Biochemist: Which surface of the target, a bacterial endonuclease, does this 72-residue minibinder cover?

The target sequence is: MKEFIEKSNQAAAAYLNRRGYEIVEQPWEDDIDSPVSIVAQDEDALVFVSVAARRNSDSFPPEHVNQEELEGFAISWLKDNRDHADCAIRFDRIGLLLISPDRALIRHHVNAWGSCV

The starting binder is: GKVIISLREEDGDSEFAVAIFDDNGNVEYAEYFKNGRALFKLFKMIAKRKGYSSIHKMPFEQQKKLVLHLFQ

The predicted pose of the binder on its target:
């Protein structure tokens, strides 16, 4: 379980890098239950990315997120990271469907703030 | 009680000020931050998600909760 979640978050970070994002921090490395797995820069926007992953299924994971935890994380992060606090902010969601140890299908929802379920 | 949440912008810089006053008018918490645009934007996004047109239209307890996150 822990190894699966780690590989999934690593895959999401690699995907974002390939799309030209700069990875700023990977909070999942310190807290695997973090509501934000990756903090990244996409041009002029700071992006808080939540990641959900599933394996052994033909459907992507549910795209719901605990909104209160997400808000609390972002407030605390921006307070502690003042050098990123004057840019635009955005919230994204990545869903992964792992079809083998080395392959995942990716669904990236840009600007998914306020989406529940 | 009373809550202050404000952003002041000058010469390309920003200052984000927050304060909580108790029922006697005494300061419980007060702080301001350089580079506060993203925090202020986030507070506005939260207010909008909850159905308020501005931060200051949120009930006192909700505004206080936002500010208290900054001191945790």
């Amino acid at each position: 379980m822990k190894e699966f979640i780690e590989k999934s978050n690593q895959a999401a970070a690699a995907y974002l890098n390939r799309r030209g994002y700069e990875i700023v921090e990977q909070p999942w490395e310190d807290d695997i239950d973090s509501p934000v797995s990756i903090v990244a820069q996409d041009e002029d926007a700071l992006v808080f990315v939540s990641v959900a992953a599933r394996r052994n299924s033909d459907s992507f994971p549910p795209e719901h997120v605990n909104q209160e935890e997400l808000e609390g994380f972002a407030i605390s992060w921006l307070k502690d990271n003042r050098d990123h606090a004057d840019c635009a902010i955005r919230f994204d969601r990545i869903g992964l469907l792992l079809i083998s140890p080395d392959r995942a299908l990716i669904r990236h929802h840009v600007n998914a703030w306020g989406s529940c379920v | 009680g009373k809550v202050i949440i404000s952003l002041r912008e000058e010469d390309g810089d920003s200052e984000f000020a927050v304060a909580i006053f108790d029922d006697n008018g005494n300061v419980e918490y007060a702080e301001y931050f350089k580079n506060g645009r993203a925090l202020f934007k986030l507070f506005k996004m939260i207010a909008k998600r909850k159905g308020y047109s501005s931060i200051h239209k949120m009930p006192f307890e909700q505004q206080k909760k936002l500010v208290l996150h900054l001191f945790q």

Structural biologist: It covers the target's helix from Gln67 to Lys79, the following loop around Arg82 and Asp86, a strand bearing Ile89 and Phe91, and a loop at Trp113. All the structures and outcomes we discuss are computed, and none comes from a binding measurement.

Biochemist: Let's compare each trial with the baseline, the best design so far. What does Ile46Trp do in the binder's first helix?

Structural biologist: It is computed to be strongly unfavorable. Ile46 rests against the target's Glu71 and Trp113, whereas the variant has no reliable placement on the target. The large indole ring probably cannot fit that space.

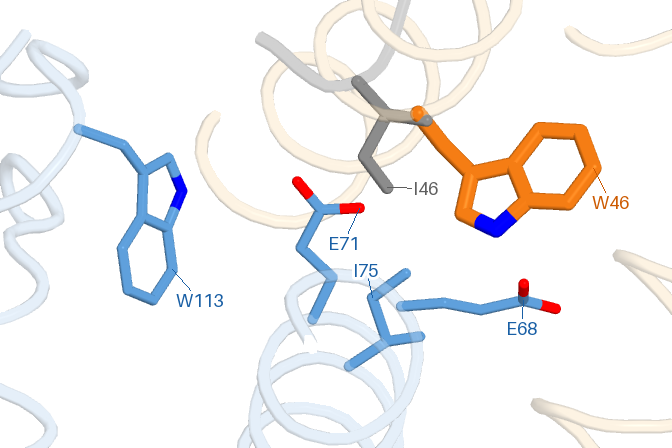
Ile46Trp, with the old side chain in gray, the new one in orange, and target residues Glu68, Glu71, Ile75 and Trp113 in blue. Each close-up shows one of several predicted models, with close polar atoms joined by dashes; only those that persist from model to model count as bonds in the text.

Biochemist: And Leu42Gln, one turn earlier?

Structural biologist: This too is computed to be very unfavorable. Leu42 sits among the target's Ala74, Ile75, Ile89 and Phe91, and with glutamine no dependable complex emerges. Burying a polar amide in that hydrophobic patch is likely costly.

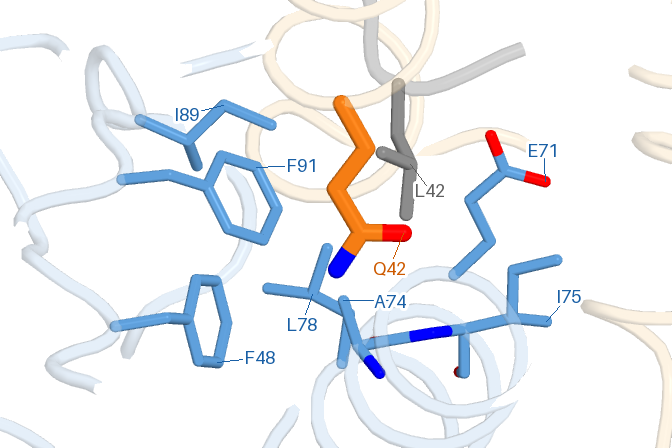
Leu42Gln, overlaid on the baseline pose, with target residues including Ala74, Ile75, Ile89 and Phe91.

Biochemist: What about Lys34Arg, in the binder's third strand?

Structural biologist: The edit is computed to be neutral, so lysine stays. Either residue makes a backbone hydrogen bond to the target's Arg82, an interaction that need not depend on the side chain.

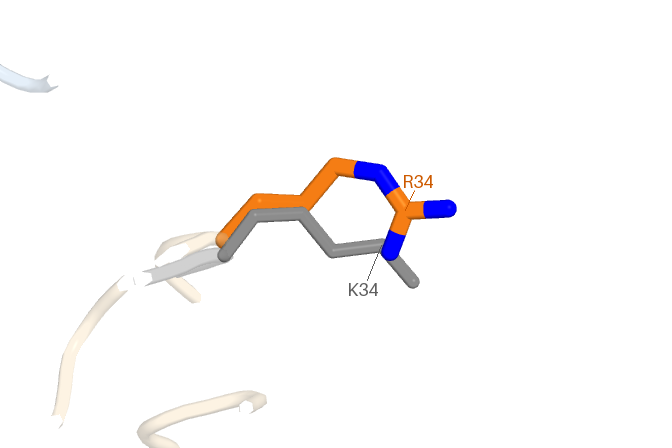
Lys34Arg, with no target residue near enough to draw.

Biochemist: How does Leu39Trp fare in the first helix?

Structural biologist: It is computed to be unfavorable. Tryptophan keeps leucine's contacts with the target's Ile75 and Leu78 and adds Lys79, while binder Glu31 gains a salt bridge to target Arg82. However, binder Lys34 and Asn35 lose their backbone hydrogen bonds to Arg82, and binder Phe43 leaves Ile75. The extra bulk seems to displace its neighbors.

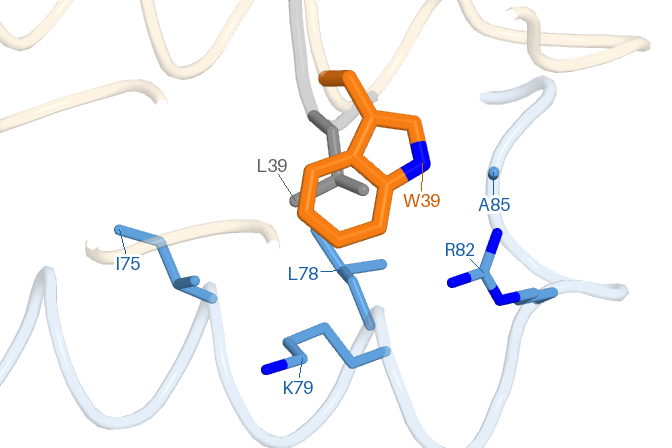
Leu39Trp beside target Ile75, Leu78, Lys79, Arg82 and Ala85.

Biochemist: And Asn35Phe, in the loop before that helix?

Structural biologist: That is computed to be unfavorable. Asn35 lies against target Asp86 and bonds through its backbone to target Arg82. Phenylalanine only grazes target Ala85, and binder Lys34 also loses its bond to Arg82. A large hydrophobic group may suit this polar loop poorly.

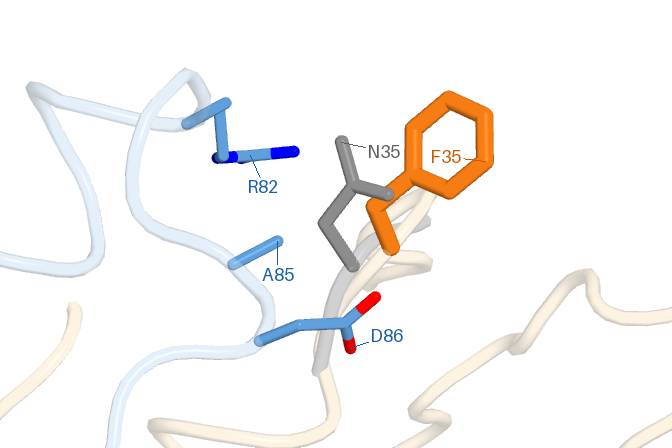
Asn35Phe with target Arg82, Ala85 and Asp86.

Biochemist: What happens with Leu39Val?

Structural biologist: Valine is computed to be unfavorable. It keeps target Leu78 but no longer reaches Ile75. As with tryptophan, binder Phe43 loses Ile75 and the backbone bonds to target Arg82 disappear. Together, these variants suggest that leucine's size and shape matter here.

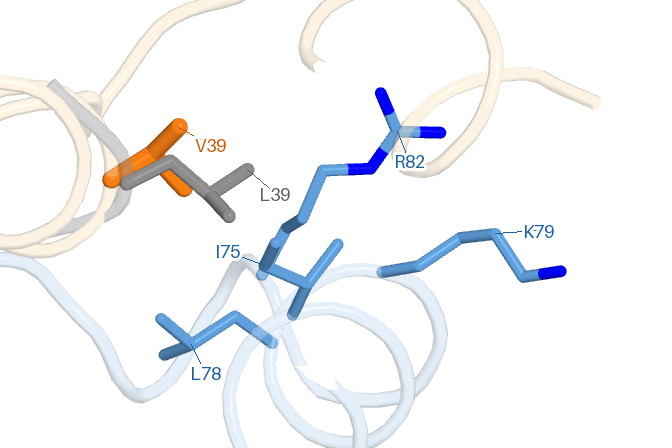
Leu39Val beside target Ile75, Leu78, Lys79 and Arg82.

Biochemist: And Leu66Val, in the binder's second helix?

Structural biologist: It is computed to be highly unfavorable. Leu66 only brushes target Ile75, yet the variant cannot be placed with confidence. So light a contact doesn't explain the result. Valine, shorter and less suited to helices, might disturb the binder's own fold.

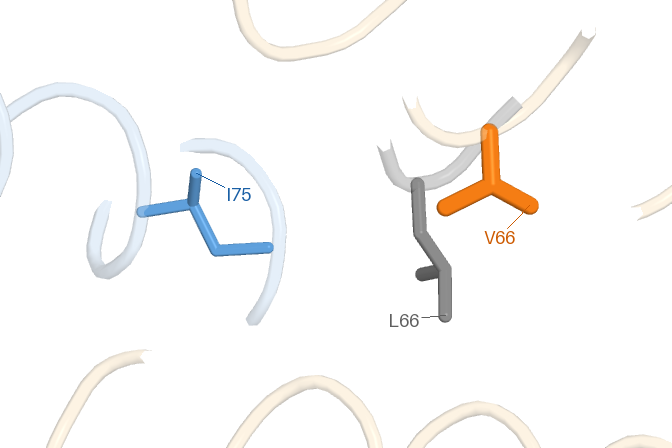
Leu66Val near target Ile75.

Biochemist: What does Tyr29Ala do in the third strand?

Structural biologist: It is computed to be favorable, and it enters the baseline. Neither tyrosine nor alanine touches the target consistently, and binder Asn35 even loses its backbone bond to target Arg82. The contacts leave this gain unexplained.

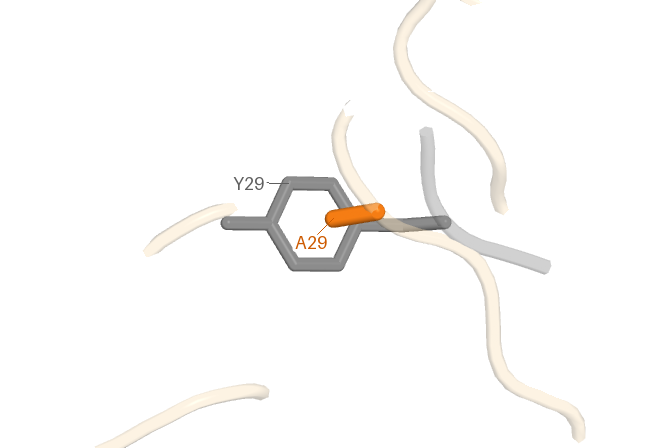
Tyr29Ala, with no target residue within drawing range.

Biochemist: How about Phe33Ser, along the same strand?

Structural biologist: Against the new baseline, it is computed to be unfavorable. Phe33 leans on the target's Lys79 and Arg82, while serine scarcely reaches Lys79. Those long side chains offer a packing surface that a ring can presumably cover better than a small hydroxyl.

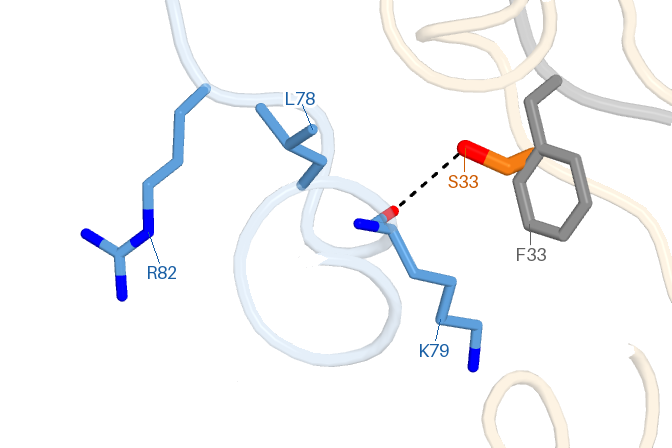
Phe33Ser with target Leu78, Lys79 and Arg82.

Biochemist: And the charge reversal Lys34Asp?

Structural biologist: It is computed to make little difference and isn't kept. The backbone bond to target Arg82 persists. With lysine, arginine and aspartate faring alike, this position appears to contribute through its main chain.

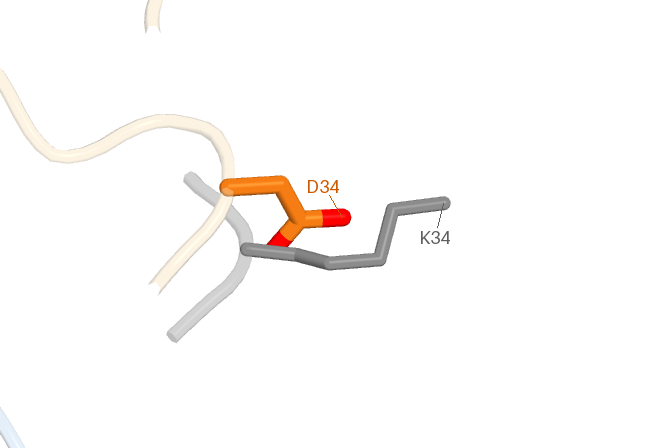
Lys34Asp, with no target residue close enough to show.

Biochemist: What about Arg49Lys, in the first helix?

Structural biologist: The swap is computed to be neutral, and arginine remains. Both residues contact the target's Gln67 and Trp113 and hydrogen-bond to the Trp113 backbone, so either long, positive side chain seems to serve. Binder Asn35 regains its bond to target Arg82 and binder Arg37 meets target Asp86, without evident benefit.

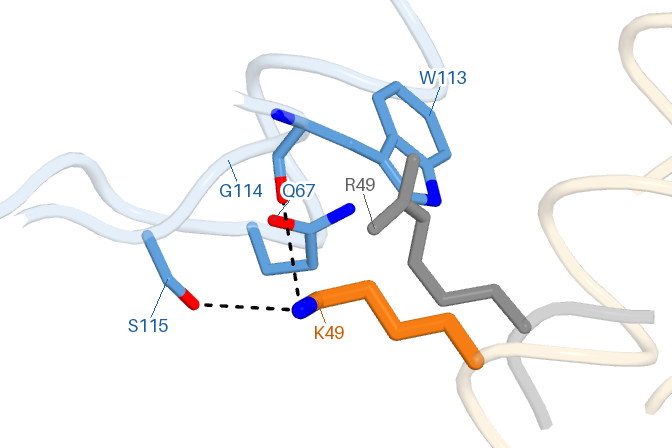
Arg49Lys beside target Gln67, Trp113, Gly114 and Ser115.

Biochemist: And Lys50Arg, next door?

Structural biologist: This edit is computed to be favorable and joins Tyr29Ala in the baseline. Both residues form a salt bridge with target Glu71, so no new contact accounts for the gain. Arginine's broad guanidinium group may simply pair better with that carboxylate.

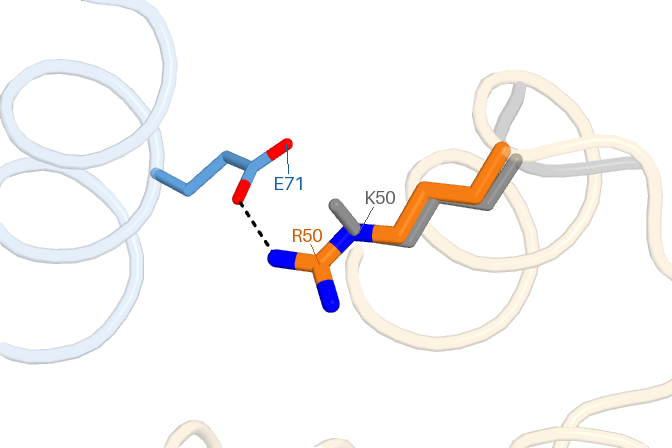
Lys50Arg with target Glu71.

Biochemist: What does Leu39Lys do?

Structural biologist: It is computed to be strongly unfavorable. Leucine covers the target's Ile75 and Leu78, and with lysine the binder finds no convincing position. A charge on that hydrophobic surface, near the target's positive Lys79 and Arg82, is probably hard to accommodate.

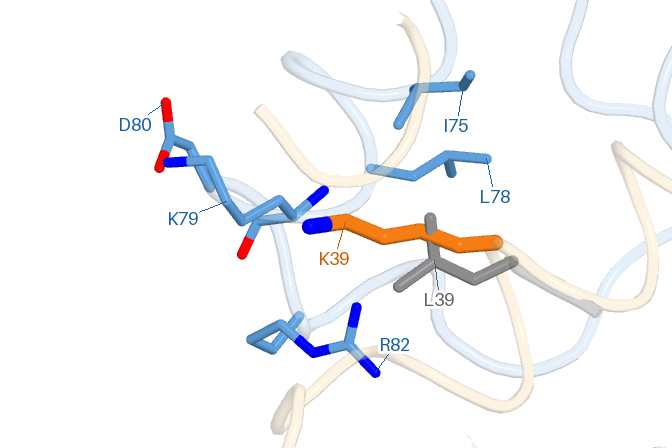
Leu39Lys, overlaid on the baseline pose, with target Ile75, Leu78, Lys79, Asp80 and Arg82.

Biochemist: And Lys41Met, also in the first helix?

Structural biologist: It is computed to be about even, leaving the baseline unchanged. Lysine's hydrogen bond to the backbone of target Cys87 goes, and methionine makes no lasting contact, while binder Ala38 picks up target Ile89. The bond may be dispensable, or the new packing may offset its loss.

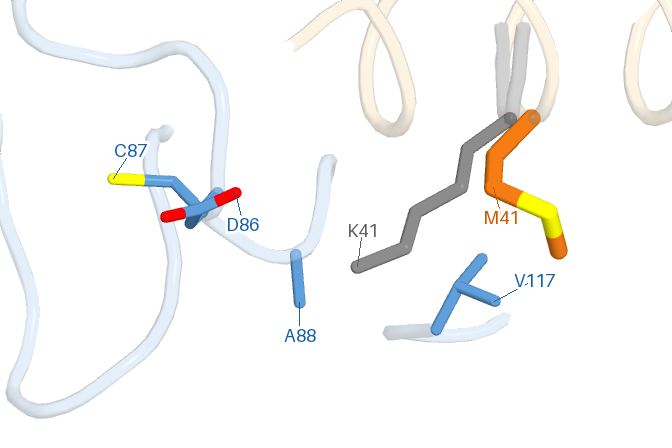
Lys41Met near target Asp86, Cys87, Ala88 and Val117.

Biochemist: How about Met45Leu, a turn further along?

Structural biologist: Leucine is computed to be neutral and isn't carried forward. Like methionine, it lies against the target's Ile89 and Trp113, suggesting that either hydrophobic side chain suffices. Binder Lys41 adds a hydrogen bond to the backbone of target Asp86, with no clear advantage.

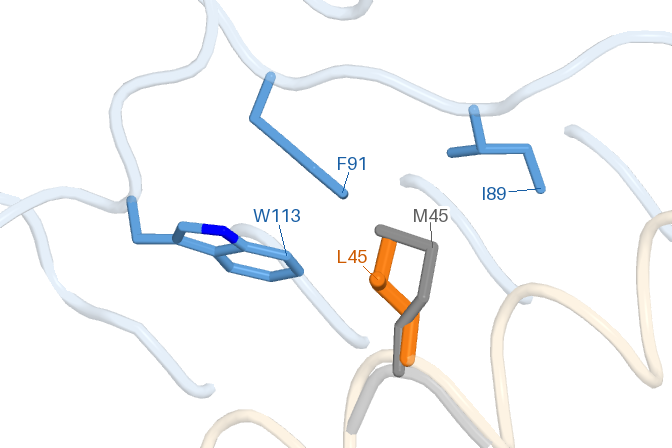
Met45Leu with target Ile89, Phe91 and Trp113.

Biochemist: What happens with Ile46Lys?

Structural biologist: It is computed to be very unfavorable. In this baseline, Ile46 nestles against the target's Glu71, Ile75 and Trp113, but the variant gives no trustworthy arrangement. Despite the nearby glutamate, this result and the tryptophan one point to a site for a compact hydrophobic residue.

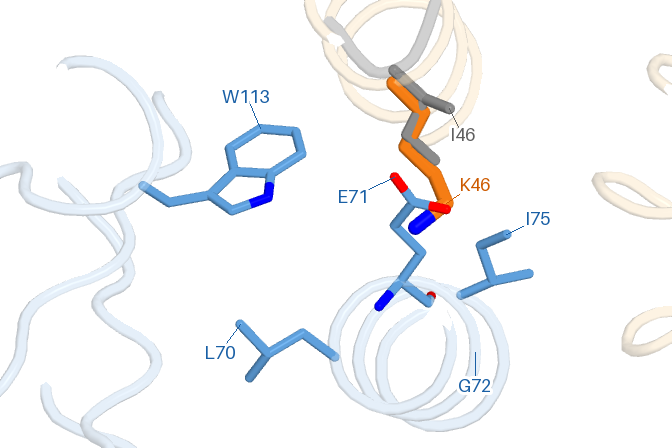
Ile46Lys, overlaid on the baseline pose, with target residues including Glu71, Ile75 and Trp113.

Biochemist: And Asn35Leu, in the binder's loop?

Structural biologist: That is computed to be unfavorable by a wide margin. Asn35 now rests on target Ala85, whereas leucine makes a backbone bond to target Arg82. Elsewhere, binder Phe33 loses target Lys79, binder Lys41 loses its bond to target Cys87, and binder Leu42 trades target Leu78 for Ile89. Asparagine may support a turn that both leucine and phenylalanine adopt less readily.

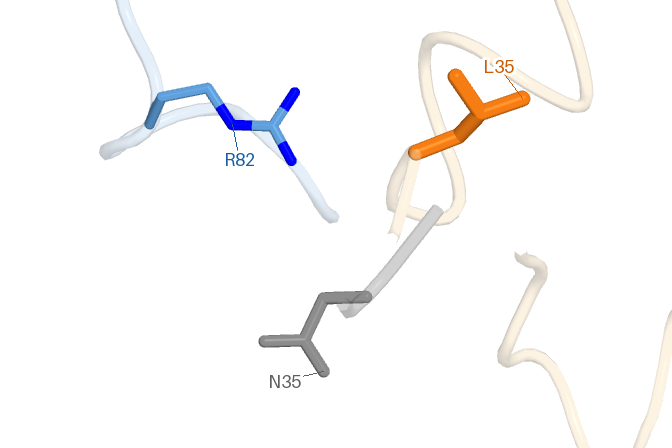
Asn35Leu near target Arg82, with the old binder overlaid on the new pose.

Biochemist: What about Ala38Asn, early in the first helix?

Structural biologist: It is computed to be favorable and becomes part of the baseline. Alanine touches the target's Leu78 and Ala85, with a main-chain hydrogen bond to Ala85. Asparagine keeps Leu78 and bonds to the target backbone at His84, Ala85 and Cys87, while binder Asn35 shifts from Ala85 to Arg82. The amide plausibly satisfies exposed backbone groups in the target's loop, which a methyl cannot do.

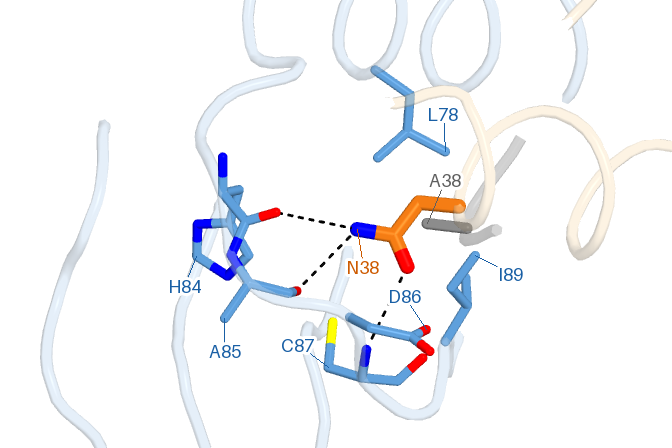
Ala38Asn with target residues including Leu78, His84, Ala85 and Cys87.

Biochemist: Which design ranks best overall?

Structural biologist: The one carrying Tyr29Ala + Ala38Asn + Lys50Arg, which is computed to be far more favorable than the start and has a confidently predicted interface.

Its sequence is: GKVIISLREEDGDSEFAVAIFDDNGNVEAAEYFKNGRNLFKLFKMIAKRRGYSSIHKMPFEQQKKLVLHLFQ

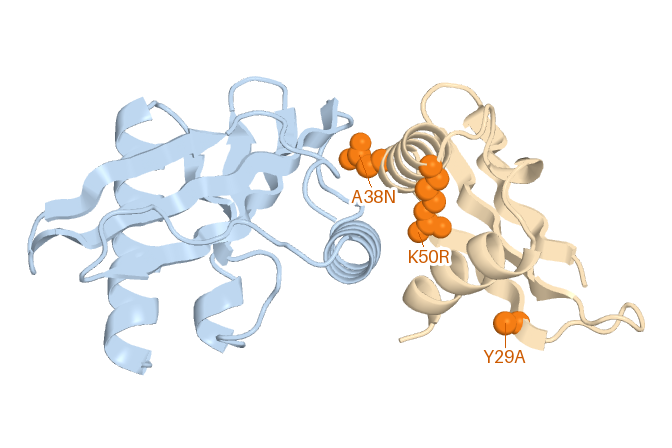
The whole final complex, with the target in pale blue, the binder in pale orange, and side chains that differ from the start as orange spheres.

Biochemist: So what does this target want from a binder?

Structural biologist: The predictions favor a hydrophobic helix face, with binder Leu39, Leu42 and Ile46 fitted against the target's Ile75, Leu78, Ile89, Phe91 and Trp113, and methionine or leucine at binder position 45. Around that core, they favor the binder's aromatic Phe33 over target Lys79 and Arg82, its Asn38 bonding to the target loop's backbone, and its Arg50 paired with target Glu71. They also prefer binder Ala29, Asn35 and Leu66, for less evident reasons. Binder positions 34, 41 and 49 tolerate the alternatives tried.

In the binder, they argue against polar or charged side chains at 39, 42 and 46, tryptophan at 39 or 46, valine at 39 or 66, serine at 33, and bulky hydrophobic residues at 35.